Designing a minibinder against a bacterial mRNA interferase

The surface this binder covers is a mixed one. Two helices of the target contribute lysines beside a tyrosine and some smaller side chains, neighboring strands add leucines and an arginine, and loops supply another arginine and several serines. It is strongly basic, with greasy patches between the charges. A good partner therefore has to offer acidic groups and hydrophobic ones, each in the right place.

The target is an mRNA interferase from bacteria, a toxin-type enzyme that cuts messenger RNA. Its sequence, possibly one domain of the protein, is: MVAKHAYVPDRGDVVWLDFNPVRGHEQNGRRPAVIVSSKKYNAKSGLALVCPITSHAKGYPFEVEFKIKVVQGVILSDQIRGIDWMQRGVEKVGAVSKSVVTEVQDHVKKITSE

The binder is a 71-residue minibinder, and its starting sequence is: MSEEDRFERKVRRLLREEFGLSSDDTDEVVEIAKAINESYPGYDDDLLDDDFVRDVVIEAMIRLRARRRAR

Here is the predicted structure of the unmutated complex.
């Protein structure tokens, strides 16, 4: 393991993640997200499967509500994507409950199957 | 039976049991999943657990959806 990447994303972690690494804009490209993929996958692949978090709930069935001390809103299960976490700035700020992770995973399986 | 065959069988089982995927899509997902798994050369049988393979399958499904949108 390279010392500059001591943190390895783990399933359920809530992170700040740079989805769109645009130069010159502090914090404008960073958004909260939940890690859906396992630590083993993340470590081996150099990728993490993530779902974005938004405070702007629309009431769609694939939205998963959650609240932790530092972040609250809905997880957008229909927007799961693979992210190269080794190349991006990833900062853990908390973790969601196991029941929240399970609900997200269930939606993801259905969404990707359609 | 080869490691590749065991991986493919696990992918097909997960797709059938957890994703409810139709047979028409299954072969395409398996193709993509095998390519992803081959990008990690040297995996042994201990790395074929359901959680790891499930994550590979989800990534494969994401890539398939992206491929279809490009058509």
């Amino acid at each position: 393991m390279v010392a500059k990447h001591a943190y390895v994303p783990d399933r359920g972690d809530v992170v700040w993640l740079d989805f769109n690494p645009v130069r010159g804009h502090e914090q404008n490209g960073r958004r909260p997200a939940v890690i859906v993929s396992s630590k083993k996958y993340n470590a081996k692949s150099g990728l993490a499967l993530v779902c974005p978090i938004t405070s702007h709930a629309k009431g769609y069935p694939f939205e998963v509500e959650f609240k932790i001390k530092v972040v609250q809103g809905v997880i957008l299960s229909d927007q799961i994507r693979g992210i190269d976490w080794m190349q991006r700035g990833v900062e853990k700020v908390g973790a969601v409950s196991k029941s929240v992770v399970t609900e997200v995973q269930d939606h993801v399986k259905k969404i990707t199957s359609e | 039976m080869s490691e590749e065959d065991r991986f493919e069988r696990k992918v097909r089982r997960l797709l059938r049991e957890e994703f409810g995927l139709s047979s028409d899509d299954t072969d395409e997902v398996v193709e993509i999943a095998k390519a992803i798994n081959e990008s990690y050369p040297g995996y042994d049988d201990d790395l074929l657990d359901d959680d790891f393979v499930r994550d590979v399958v989800i990534e494969a499904m994401i890539r398939l959806r992206a491929r279809r949108r490009a058509r």

In the starting model, helix 3 of the binder does most of the work. Its Asp51 and Asp55 form salt bridges with target Arg11, and Asp55 also hydrogen-bonds to target Ser38. Phe52 lies against target Lys40, Tyr41 and Lys44, while Val56, Ile58, Met61 and Ile62 continue the contact toward Leu49, Ile80, Arg81 and Thr112. The loop before this helix brings Leu47 and Asp49 to the target lysines. On helix 1, Glu18 and Phe19 meet target Lys109. All structures and effects described here were computed; none was tested by experiment. Each variant was compared with the parent, meaning the best design up to that point.

The first variant was L47E. Leu47 sits in the loop before helix 3 and rested on target Lys40 and Lys44. The predicted effect was neutral, and the parent was kept. Glu47 only grazed Lys40, though binder Tyr40 gained a hydrogen bond to target Tyr41. An acid near two lysines sounds attractive, but no salt bridge formed, which may be why nothing was gained.

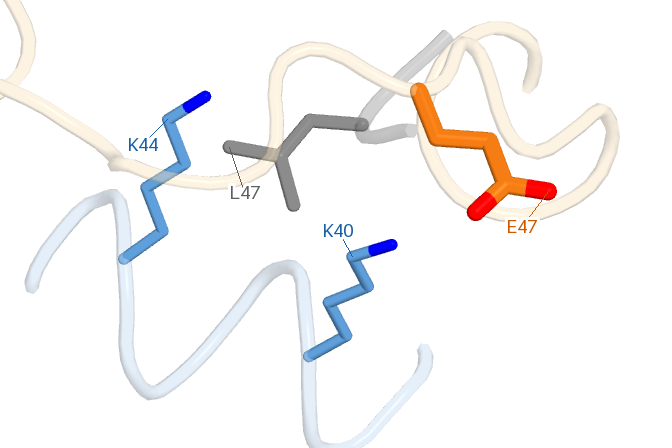
Close-up of L47E, with the old side chain in gray, the new one in orange and target residues Lys40 and Lys44 in blue. These views use one predicted model apiece and draw its polar contacts as dashes; a bond that most other predictions lack is treated as absent in the text.

Next came D49M/D51S, two replacements at the start of the main contact region. Asp49 had a salt bridge with target Lys40, and Asp51 had one with target Arg11. The pair was predicted to bind far more weakly, so the parent stayed. The model gave no reliable placement, so new contacts cannot be read. The likely reason is the loss of two negative charges facing a basic surface, though the pair does not show which mattered more.

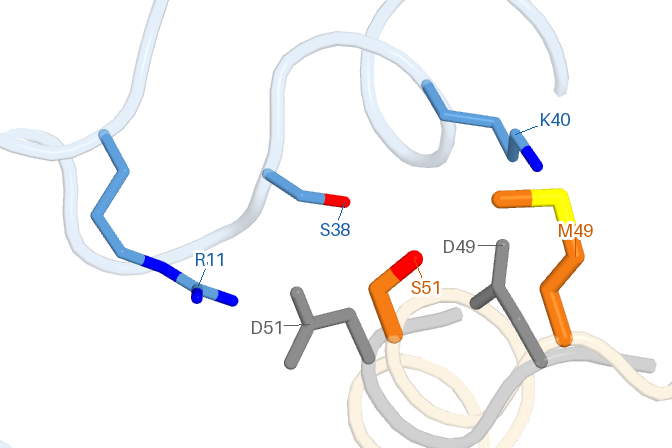
Close-up of D51S and D49M laid onto the earlier design's pose, with target residues Arg11, Ser38 and Lys40.

Y40F removed a single hydroxyl from helix 2, where Tyr40 lay against target Ser45. This variant was more likely to bind, by the model, and became the new parent. Phe40 kept the contact with Ser45. Elsewhere, Asp55 gained a contact with target Leu49 while Glu59 lost one. The tyrosine hydroxyl had made no hydrogen bond to the target in the parent, so losing it probably cost little and left a more hydrophobic ring at the interface.

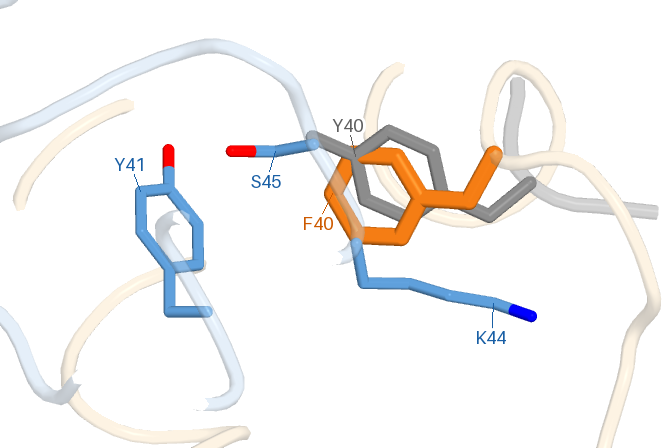
Close-up of Y40F, with target residues Tyr41, Lys44 and Ser45.

D55L replaced the busiest residue of helix 3. Asp55 held a salt bridge with target Arg11, hydrogen bonds to the side chain and backbone of Ser38, and contacts with Ser37, Tyr41 and Leu49. Predicted affinity fell sharply, and the Y40F parent was retained. No dependable pose came out. Leucine is similar in bulk but has neither charge nor hydrogen-bonding groups, which probably explains the drop.

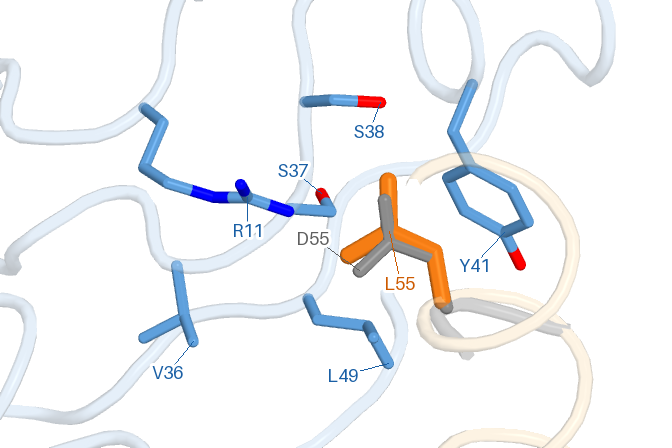
Close-up of D55L laid onto the earlier design's pose, with target residues Arg11, Val36, Ser37, Ser38, Tyr41 and Leu49.

D25R/D55L combined that leucine with a charge reversal in the loop after helix 1, where Asp25 had no lasting contact with the target. This too was expected to hurt badly, and the parent was unchanged. Here the pose could be read: Leu55 still touched Ser37, Tyr41 and Leu49, but its salt bridge and hydrogen bonds were gone. Arg25 found no steady partner. Binder Asp46 picked up a salt bridge with target Lys40, and Val56 lost Tyr41. It seems that the polar bonds of Asp55, rather than its packing, were what leucine could not replace.

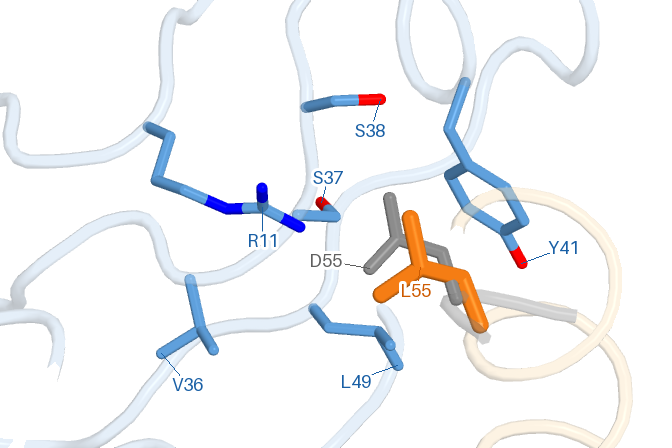
Close-up of D55L from the D25R/D55L variant, with target residues Arg11, Val36, Ser37, Ser38, Tyr41 and Leu49.

L21A/P41D changed two loops. Leu21, after helix 1, touched target Ser113; Pro41, after helix 2, came only marginally near target Lys44. Predicted affinity rose, and this variant became the parent. Ala21 no longer made a steady contact, while the backbone of Asp41 formed a hydrogen bond to Lys44. An acidic residue beside a lysine is a plausible source of the gain, but the two replacements were not separated.

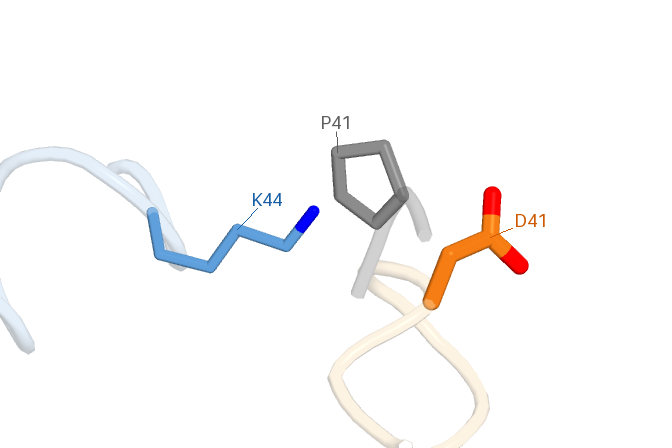
Close-up of P41D, with target residue Lys44.

In D55L/V56A, two neighbors on helix 3 changed together. Asp55 had the bonds to Arg11 and Ser38 already described, and Val56 lay against target Tyr41. The predicted effect was strongly negative, and the parent held. There was no trustworthy pose to inspect. Losing the charge at 55 probably accounts for much of it, since D55L alone had already fared as badly in the earlier parent; what alanine added is unclear.

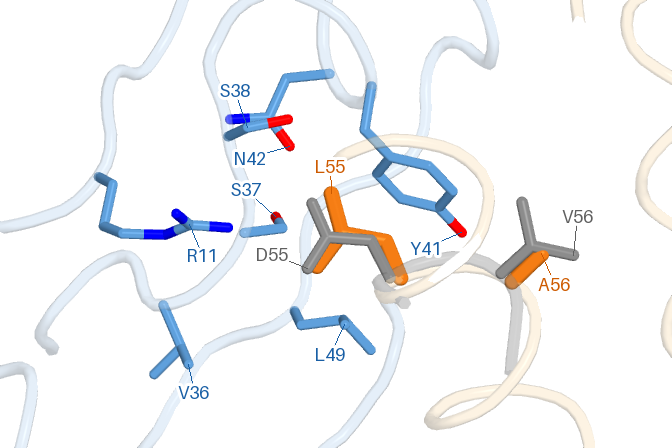
Close-up of D55L and V56A laid onto the earlier design's pose, with target residues Arg11, Val36, Ser37, Ser38, Tyr41, Asn42 and Leu49.

D49E/D55L kept the charge at position 49, where Asp49 paired with target Lys40, but lengthened the side chain, and again removed the acid at 55. The variant was much less likely to bind, by the model, and was not carried forward. Its interface could not be modelled with confidence. The missing acid at 55 is again the likeliest cause, so this says little about glutamate at 49.

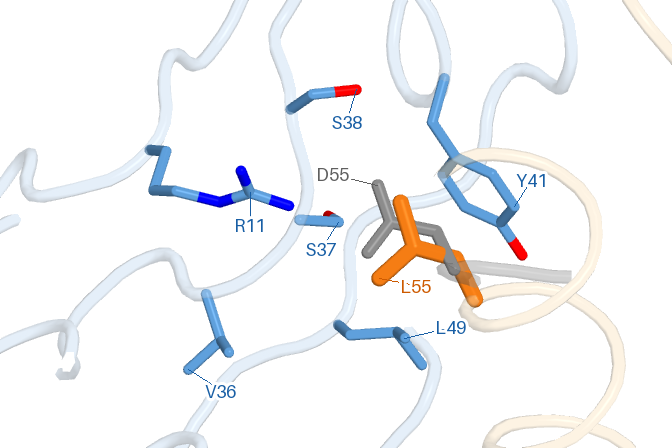
Close-up of D55L from the D49E/D55L variant, with target residues Arg11, Val36, Ser37, Ser38, Tyr41 and Leu49.

V56A/I62L made two modest hydrophobic changes on helix 3. Val56 touched target Tyr41, and Ile62 touched Ile80 and Arg81. The pair was predicted to bind more weakly, and the parent remained. Ala56 hardly reached Tyr41, whereas Leu62 kept both of its contacts. The Asp41 hydrogen bond to Lys44 also disappeared, as did contacts from Asp55 to Leu49 and from Arg65 to Thr112. Alanine's smaller size may have left Tyr41 poorly covered, though a part played by leucine cannot be excluded.

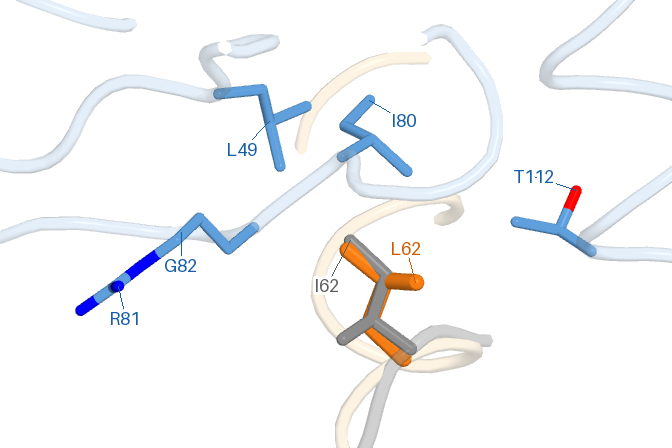
Close-up of I62L, with target residues Leu49, Ile80, Arg81, Gly82 and Thr112.

F19Y/F40S altered two aromatic positions. Phe19, on helix 1, covered target Lys109 and made a backbone hydrogen bond to Ser113; Phe40, on helix 2, rested on Lys44 and Ser45. Predicted affinity dropped by a wide margin, leaving the parent in place. The model offered no firm pose. Serine is small and polar where a large ring had been, so lost hydrophobic contact is a reasonable suspicion, but the tyrosine may have contributed.

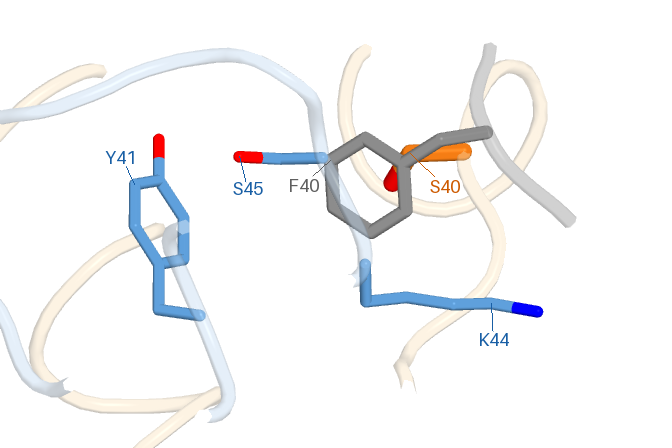
Close-up of F40S laid onto the earlier design's pose, with target residues Tyr41, Lys44 and Ser45.

D55L was then tried by itself in the current parent, which carried Y40F, L21A and P41D. Asp55 still had its salt bridge with Arg11 and its hydrogen bonds to Ser38. Once more the replacement was expected to hurt severely, and the parent stood. As before, no pose could be relied on. The improved surroundings did not compensate for the loss, which fits the view that this spot needs a charged, hydrogen-bonding side chain.

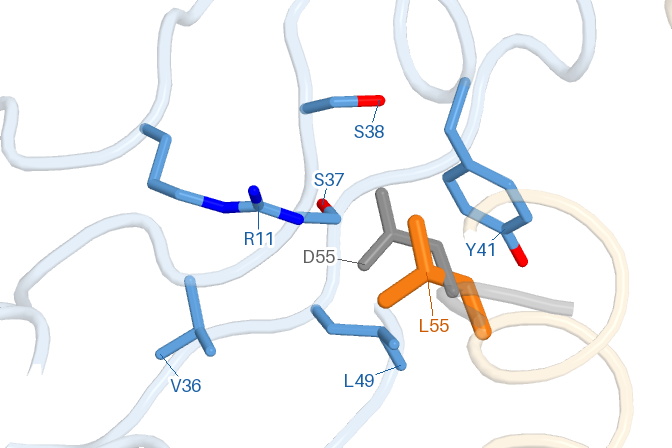
Close-up of D55L in the later parent, with target residues Arg11, Val36, Ser37, Ser38, Tyr41 and Leu49.

L47Y/D55V put an aromatic ring at 47, where leucine touched Lys40 and Lys44, and a smaller hydrophobic residue at 55. The variant was predicted to bind more weakly, and the parent was kept. Tyr47 retained both lysine contacts, and Val55 still touched Ser37, Tyr41 and Leu49. Phe40 gained Tyr41, and Ile62 lost Arg81. What vanished at 55 was the salt bridge and the hydrogen bonds, so valine probably fell short for the same reason as leucine.

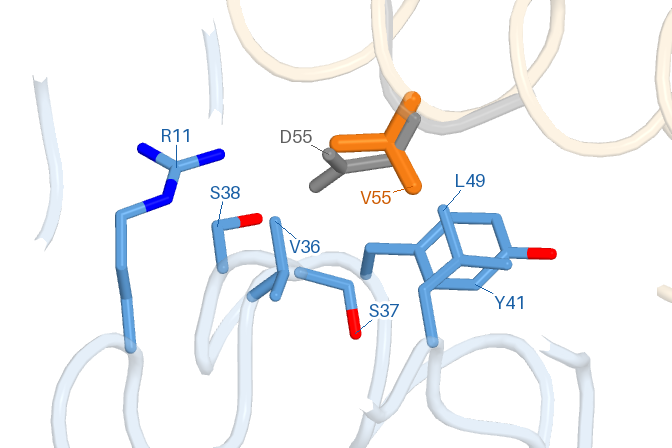
Close-up of D55V, with target residues Arg11, Val36, Ser37, Ser38, Tyr41 and Leu49.

V56F/M61H enlarged one helix 3 side chain and made another more polar. Val56 lay on target Tyr41; Met61 lay on Thr112 and Ser113. The predicted effect was negative, so the parent did not change. Phe56 kept Tyr41, but His61 kept only Thr112, and the Asp41 hydrogen bond to Lys44 was lost. Histidine's polarity may suit this contact less well than methionine, though the bulk of Phe56 could equally be to blame.

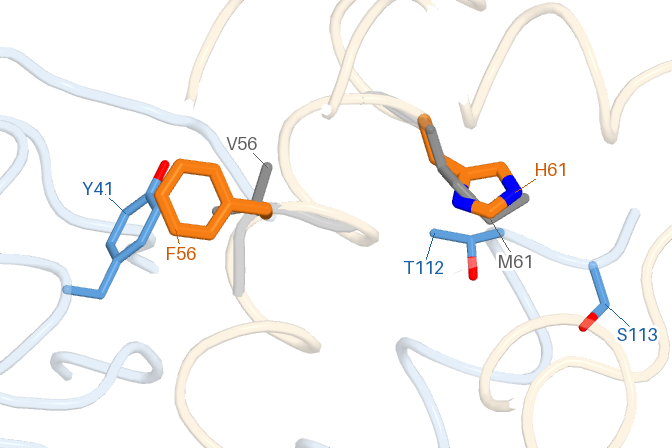
Close-up of M61H and V56F, with target residues Tyr41, Thr112 and Ser113.

D41Y/R54E addressed two charged sites. Asp41 had its backbone hydrogen bond to Lys44, while Arg54, on helix 3, sat near target Lys109, a pairing of like charges. Binding was predicted to be much weaker, and the parent survived. Glu54 did form a salt bridge with Lys109, but Tyr41 of the binder made no steady contact. Losing the acid near Lys44 may have hurt, yet the contacts do not account for so large a fall.

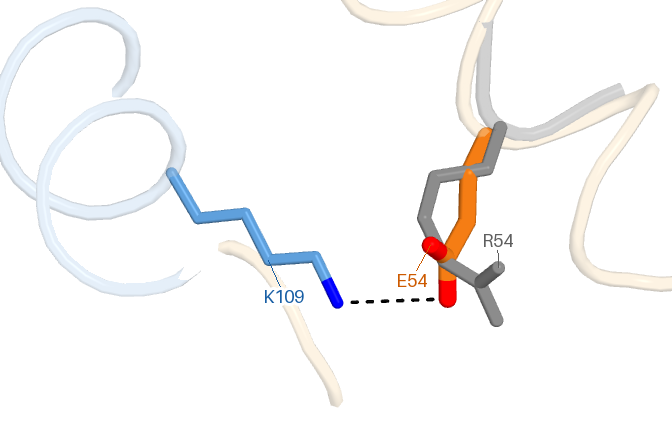
Close-up of R54E, with target residue Lys109.

L47V/D51G trimmed two side chains. Leu47 touched Lys40 and Lys44, and Asp51 held its salt bridge with Arg11. This variant was less likely to bind, by the model, and the parent continued. Val47 kept only Lys44, and Gly51 touched nothing steadily. Binder Asp44 gained a salt bridge with target Lys44, but the Asp41 hydrogen bond went. Removing a negative charge opposite Arg11 is the simplest explanation, with the shorter side chain at 47 a possible contributor.

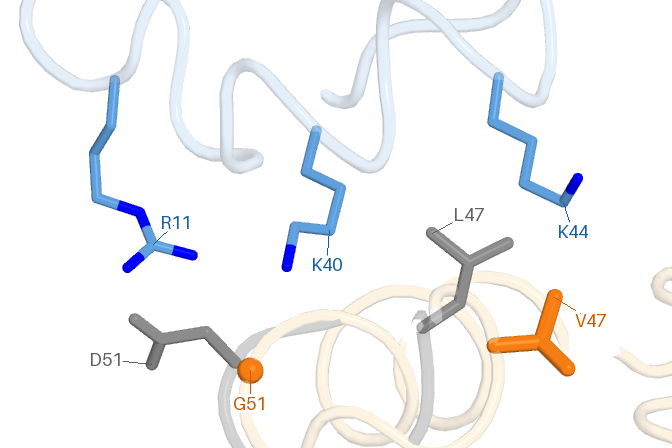
Close-up of L47V and D51G, with target residues Arg11, Lys40 and Lys44.

D25R/M61I returned to the loop after helix 1, where Asp25 had no steady contact, and to Met61 on helix 3, which touched Thr112 and Ser113. It was expected to help, and it became the new parent. Arg25 now formed a salt bridge with target Glu114 and a hydrogen bond to the backbone of Thr112. Ile61 kept Thr112. Phe19 shifted from Lys109 to Thr112 and exchanged its backbone bond to Ser113 for one to Glu114, while Glu18 lost its salt bridge with Lys109. The new opposite-charge pair is a likely contributor, but isoleucine's share is unknown.

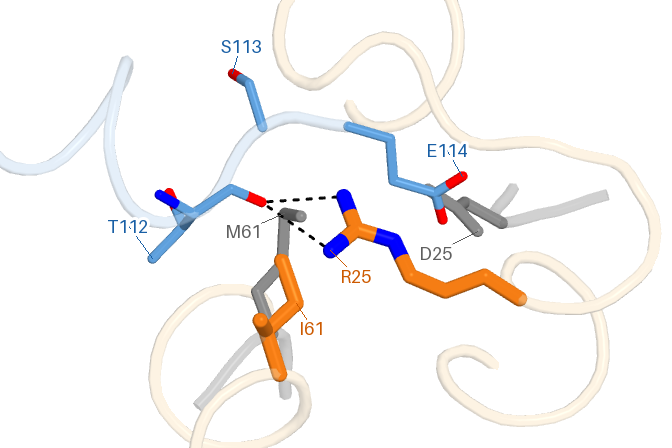
Close-up of D25R and M61I, with target residues Thr112, Ser113 and Glu114.

N37M/R71Q changed two residues without steady target contacts, Asn37 on helix 2 and Arg71 at the chain's end. Predicted affinity rose again, and this variant became the parent. Neither new side chain touched the target. The Glu18 salt bridge with Lys109 returned, but the contacts do not show how these replacements would have caused that, or the gain.

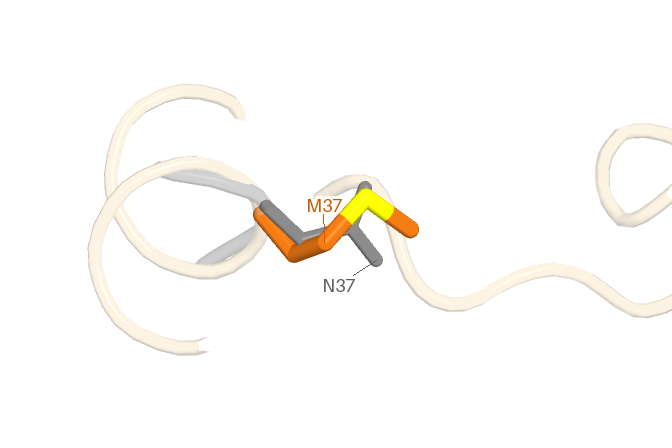
Close-up of N37M, which has no target residue close enough to be drawn.

F19M/E59I replaced an aromatic residue on helix 1 and an acid on helix 3. Phe19 touched Lys109 and Thr112 and shared a backbone hydrogen bond with Glu114; Glu59 was only at the edge of Tyr41, Leu49 and Gly82. The variant was predicted to bind far more weakly, and the parent was retained. Met19 kept Lys109 alone, while Ile59 settled against Tyr41 and Leu49. Arg25 lost its bonds to Glu114 and Thr112, and Ser22 its side-chain bond to Glu114. Methionine's lack of an aromatic ring may matter here, but the pair leaves the cause open.

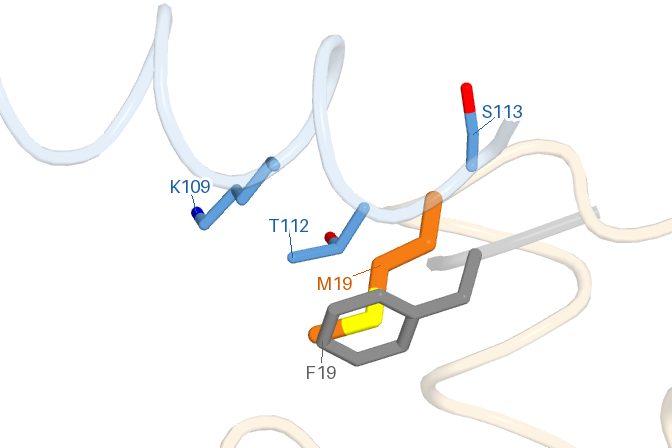
Close-up of F19M, with target residues Lys109, Thr112 and Ser113.

The best design overall was therefore the N37M/R71Q variant, which also carries Y40F, L21A, P41D, D25R and M61I. It is predicted to bind far more tightly than the starting design, with a confidently modelled interface. Its sequence is: MSEEDRFERKVRRLLREEFGASSDRTDEVVEIAKAIMESFDGYDDDLLDDDFVRDVVIEAIIRLRARRRAQ

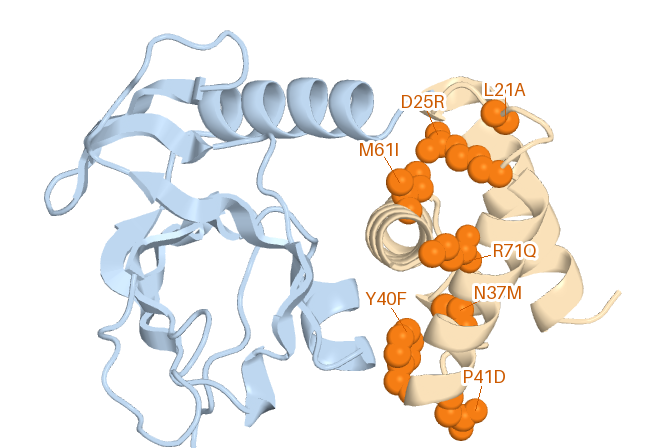
The whole final complex, with the target in pale blue, the binder in pale orange and the side chains that differ from the start as orange spheres.

What this target wants, as far as the predictions go, is acid in a few exact places with hydrophobic side chains between them. The clearest case is position 55. Aspartate there serves Arg11 and Ser38 together, and leucine alone was strongly disfavored in two different parents; valine also did poorly, in a pair. The predictions favor keeping aspartate at 49 and 51 as well, facing Lys40 and Arg11, although the evidence comes from combined replacements.

Among the hydrophobic positions, 40 favors phenylalanine over tyrosine, a result seen in isolation, and serine there appeared only in a failing pair. Phenylalanine at 19, valine at 56 and isoleucine at 62 look worth keeping, but their alternatives were all tested in company. Position 61 seems to prefer isoleucine or methionine to histidine, with the same caution. Position 47 is less decided: glutamate was neutral, and tyrosine and valine were never tried alone.

At the edges, the favored pairs placed aspartate at 41, near Lys44, and arginine at 25, opposite Glu114. That arginine did nothing visible when Asp55 was missing, so edge contacts are best added once the center is sound. The main things to avoid are uncharged side chains facing Arg11 and the assumption that any new salt bridge will pay: glutamate at 54 gained one with Lys109 in a variant that was still predicted to be much worse. Finally, the gain from N37M/R71Q is a reminder that residues away from the interface can matter to a prediction for reasons its contacts do not reveal.